Nanobody mutations against a PrtN family protein

The target was a pyocin activator PrtN family protein from Psychrobacter, possibly a single domain of it.

Target sequence: MTDTNTESILIERYQYNPLIPLKLVADDYLPEIKWETLKERARKQDLPFPVVIGGSKNRSTYHVNVKSLARWIDKVSADADKDHLSMQA

Starting nanobody, numbered sequentially along the chain: QVQLVESGGGLVQVGGSLRLSCVVSGSIFNTATVGWYRQAPGKRREMVADIPKSGSAVYAGSVKGRFTISRDNAKKTSYLQMNNVKPEDTGVYYCRLLYWTAYWGQGTQVTVSS

All structures, and all gains, losses and ties in binding, are computational estimates rather than measurements.

Step 1. The starting nanobody, the first template, received D50N+Y59A+L98M+Y99D. D50 had bonded to target R13 and Y29, and Y59 had grazed target I9 and E12. L98 had rested against target Y29, W72 and I73, and Y99 against target P31 and E32. The mutated sequence was predicted to bind far more loosely. No reliable complex emerged. Placing an acid near target E32 may have contributed, but no mutation was isolated.

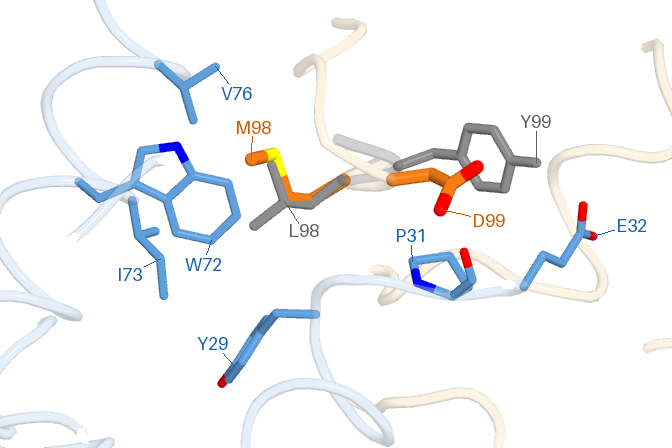
L98M+Y99D overlaid on the template's pose near target Y29, E32 and W72, with old side chains gray, new ones orange and target residues blue. Throughout, dashed lines are the polar contacts of just the one model drawn; the description keeps to bonds found in a majority of the models.

Step 2. L98A shortened the CDR3 leucine lying against target Y29, W72 and I73. According to the prediction, this variant bound far worse than the template. Its placement was uncertain, and alanine probably left this hydrophobic patch underfilled.

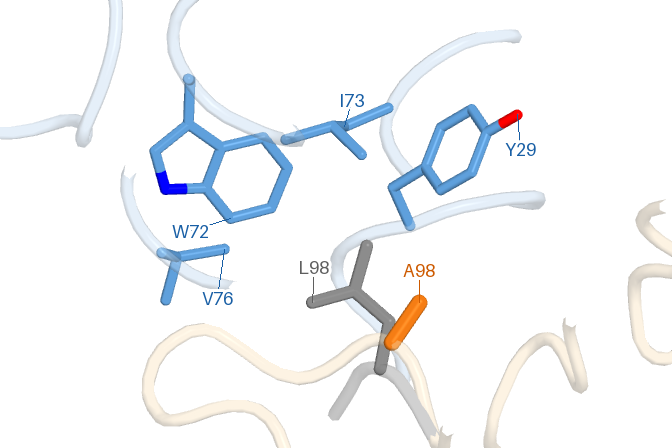
L98A overlaid on the template's pose near target Y29, W72 and I73.

Step 3. D50E+I51Y+L98V+W100F altered D50, L98, a residue grazing target R13, and W100, which had touched target L30, I33 and R41 and hydrogen-bonded to the target P31 backbone. Computed binding was much weaker than the template's. No dependable pose formed. Shrinking both hydrophobic CDR3 residues was one possible cause among several.

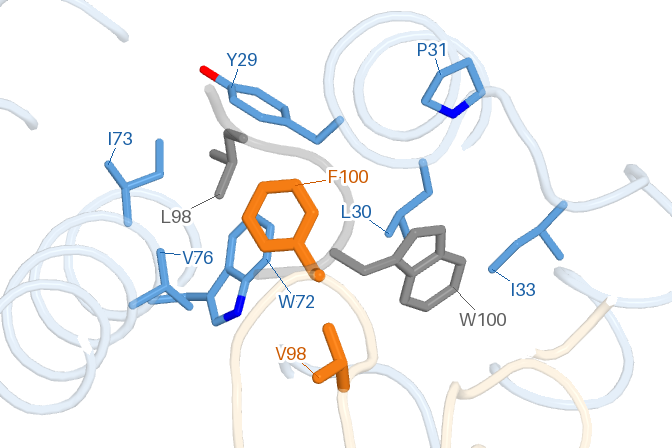
L98V+W100F near target Y29, L30, I33 and W72.

Step 4. V58L enlarged a CDR2 residue sitting against target I9 and R13. The sequence containing it was predicted to bind more loosely. Leucine kept both neighbors and reached target E12, so the contacts did not explain the decline.

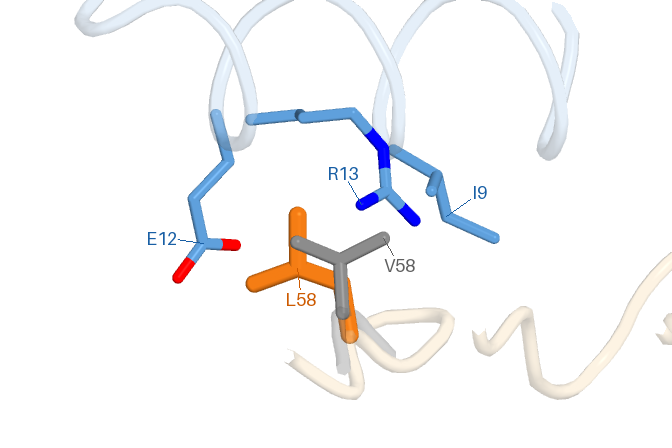
V58L beside target I9, E12 and R13.

Step 5. D50G removed the CDR2 side chain that formed a salt bridge with target R13 and a hydrogen bond with target Y29. The prediction had this variant binding far worse than the template. It found no convincing pose, probably because glycine offered neither polar bonds nor packing in return.

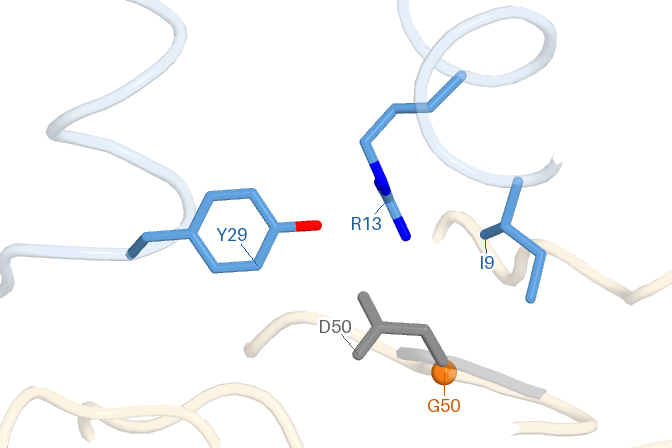
D50G overlaid on the template's pose near target I9, R13 and Y29.

Step 6. R96K+L98A+Y99F+A102G changed CDR3 alone. Besides the L98 and Y99 contacts, R96 had brushed target I73 and S77, and A102 had rested on target S77. Modelled binding was much weaker than the template's. The complex was poorly defined, and L98A, already damaging alone, could have accounted for that.

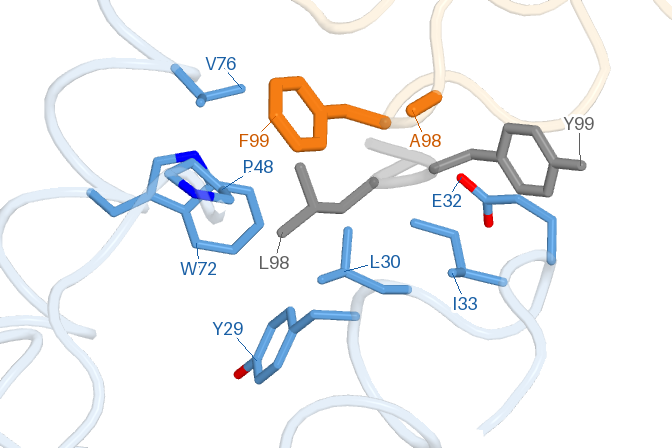
L98A+Y99F near target Y29, E32 and W72.

Step 7. D50L+Y59L+R96N+Y99K replaced the salt-bridging D50, the lightly engaged Y59 and R96, and the tyrosine hydrogen-bonded to target E32. This sequence was predicted to bind about as tightly as the template, which was kept. L50 leaned on target I9, N96 had no lasting contact, and binder K99 and K53 formed salt bridges with target E32 and D27, respectively. These gains may have offset the lost bonds to target R13, so D50 was replaceable in this combination.

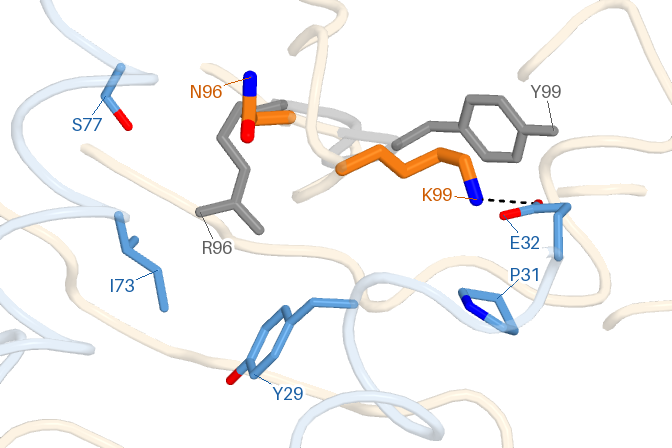
R96N+Y99K near target P31, E32, I73 and S77.

Step 8. P52K put a long, charged side chain in place of the CDR2 proline lying against target R13. According to the prediction, it bound far worse than the template. No trustworthy pose resulted. Crowding or repulsion by the arginine seemed plausible.

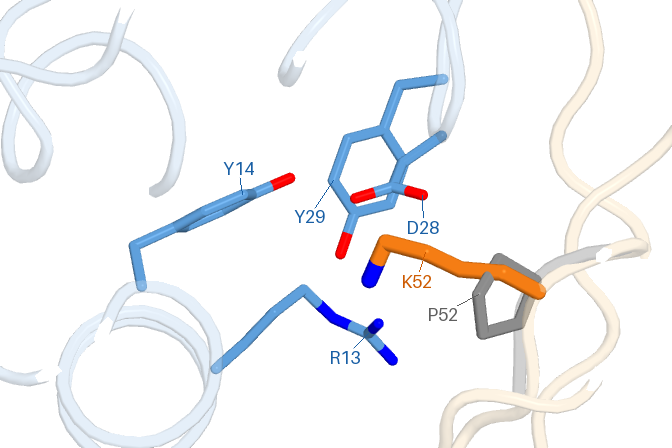
P52K overlaid on the template's pose near target R13, Y14 and D28.

Step 9. P52Y swapped the same proline, next to target R13, for an uncharged aromatic residue. Computed binding was much weaker than the template's. The pose was again unresolved, suggesting that bulk, common to lysine and tyrosine, mattered more than charge.

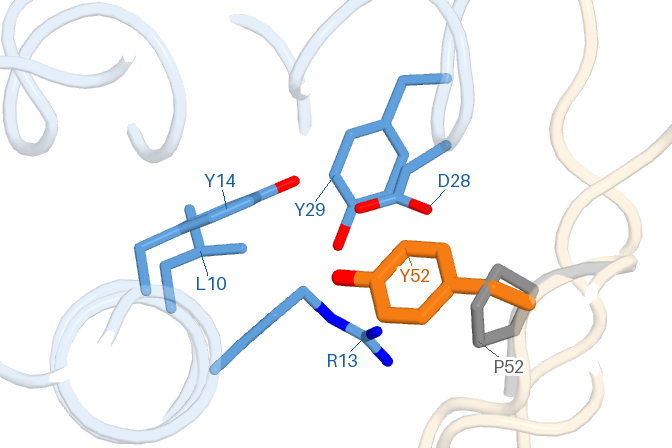
P52Y overlaid on the template's pose near target R13, Y14 and Y29.

Step 10. Y59K replaced the CDR2 tyrosine that only skimmed target I9 and E12. Predicted tightness was essentially unchanged, and the template stayed. Lysine remained just as peripheral, while binder A60 lost touch with target N5. This side chain apparently contributed little.

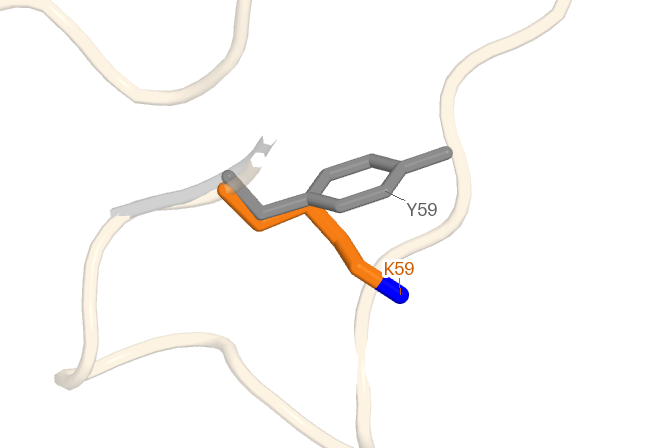
Y59K, with no target residue close enough to be drawn.

Step 11. T33P+V58L+W100L+A102Y changed the contact residues V58, W100 and A102, along with T33 in CDR1, which had touched target Y29 and hydrogen-bonded to the target D28 backbone. The prediction had this variant binding far worse than the template. It lacked a credible pose. Losing the threonine hydroxyl or the large tryptophan ring could have added to the cost of V58L.

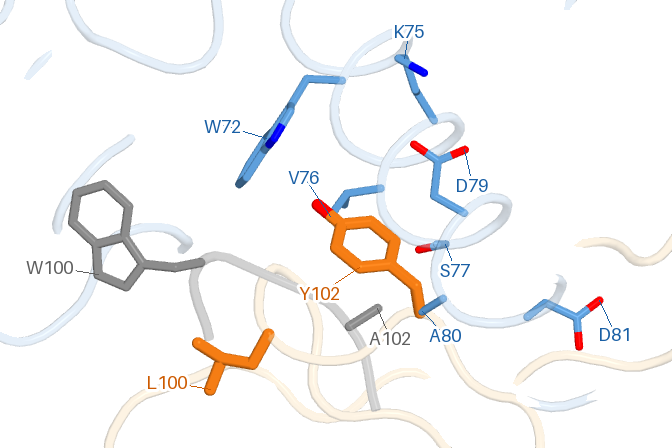
W100L+A102Y overlaid on the template's pose near target W72, V76, S77 and A80.

Step 12. A102I enlarged the CDR3 alanine resting on target S77. Modelled binding was much weaker than the template's. No clear binding mode emerged, perhaps because a branched side chain could not fit so near the target helix.

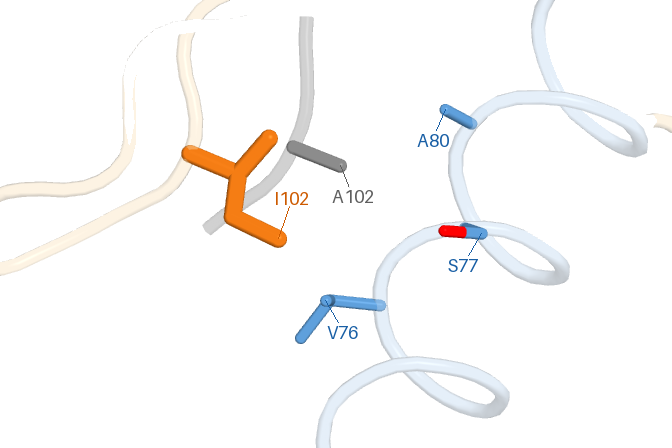
A102I beside target V76, S77 and A80.

Step 13. V58Q introduced a polar residue where valine had met target I9 and R13. The sequence containing it was predicted to bind far more loosely. Its pose was unreliable. Together with V58L, this suggested a site suited to a compact, nonpolar residue.

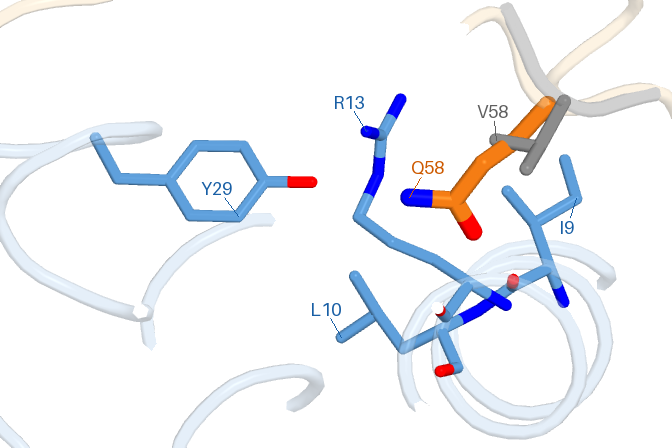
V58Q overlaid on the template's pose near target I9, L10 and R13.

Step 14. T31N changed the CDR1 threonine that touched target P31 and E32 and hydrogen-bonded to the latter. According to the prediction, the variant bound better, and it became the template. Asparagine retained only its packing against target E32, so the contacts offered no explanation for the gain.

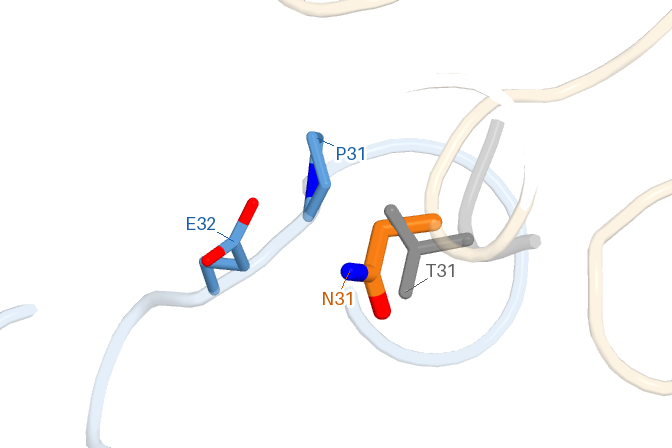
T31N beside target P31 and E32.

Step 15. Y99F removed the hydroxyl from the CDR3 tyrosine that lay against target P31 and E32 and hydrogen-bonded to E32. Computed binding was much weaker than that of the T31N template. Phenylalanine only brushed target P31, and binder N31 also lost target E32. In this setting, a purely nonpolar ring probably suited the acidic loop poorly.

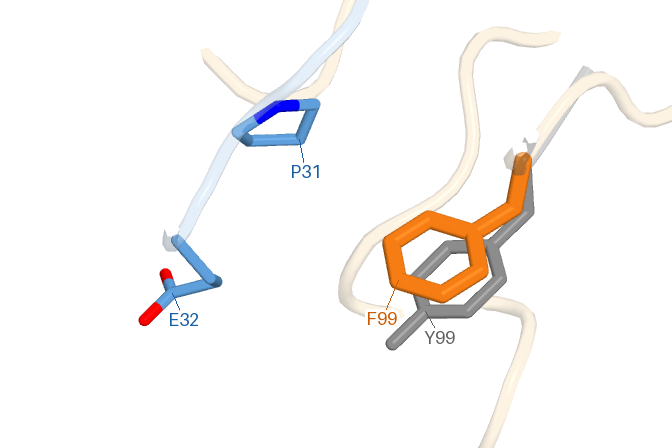
Y99F beside target P31 and E32.

Step 16. N31S+P52A+S56N+Y99S came next. N31 had touched target E32, P52 had met target R13 and D28, the S56 backbone had bonded to target R13, and Y99 had held target P31 and E32. This sequence was predicted to bind more tightly and became the template. The pose shifted. S31 and A52 made only faint contact, N56 kept the backbone bond, and S99 rested on target P31. Binder Q39 and R45 gained hydrogen bonds to target D81, and binder K53 paired with target D27, while L98 lost target W72 and W104 loosened its hold on target S77 and D81. Smaller side chains may have allowed this reseating, but no single mutation could be credited.

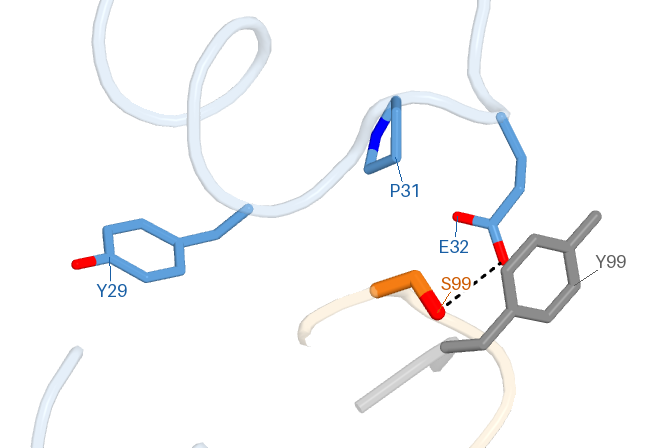
Y99S near target Y29, P31 and E32.

Step 17. R96L replaced a CDR3 arginine that by now hydrogen-bonded to the target I73 backbone and lay against target V76. The prediction had this variant binding far worse than the template. No well-defined complex formed. Leucine could not supply the hydrogen bond, which probably mattered in the shifted pose. R96N had been tolerated in step 7, when the arginine made only slight contact.

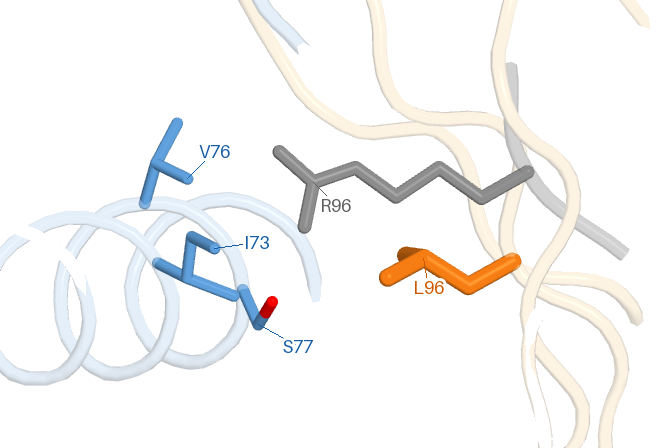
R96L beside target I73, V76 and S77.

The best design came from step 16 and carried T31S+P52A+S56N+Y99S relative to the start. Its predicted binding was far better than the starting nanobody's, with moderate confidence in the interface.

Final sequence: QVQLVESGGGLVQVGGSLRLSCVVSGSIFNSATVGWYRQAPGKRREMVADIAKSGNAVYAGSVKGRFTISRDNAKKTSYLQMNNVKPEDTGVYYCRLLSWTAYWGQGTQVTVSS

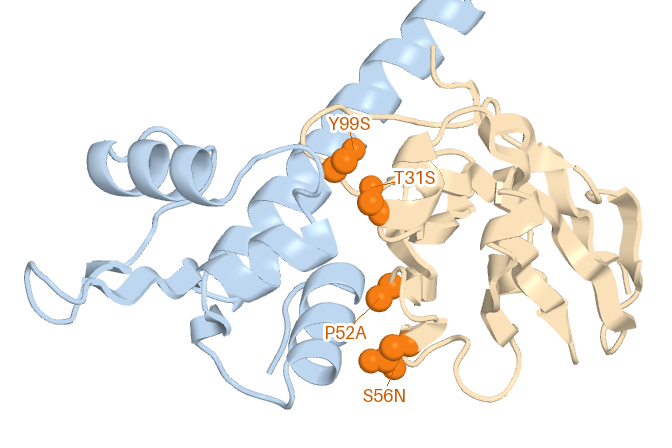
The final complex, with the target pale blue, the binder pale orange and side chains differing from the start as orange spheres.

The predictions favored hydrophobic CDR3 anchors: binder L98 against target Y29 and I73, and W100 against target L30, I33, L47 and P48, although W100 was never changed alone. They also favored a compact V58 against target I9 and R13, and small residues at binder positions 52 and 102.

Polar contacts completed the modelled interface. Binder D50 held target R13 and Y29, T33 bonded to the target D28 backbone, and R96 to the target I73 backbone. Binder K53, K64 and R45 paired with target D27, E12 and D81, respectively. In the final pose the CDR3 backbone bonded to target E32, with a small polar serine at binder position 99. Binder position 59 appeared permissive.

On the binder, the predictions argued against bulk at 52 or 102, longer side chains at 58, glycine at 50, alanine at 98, phenylalanine at 99 and, in the final pose, leucine at 96.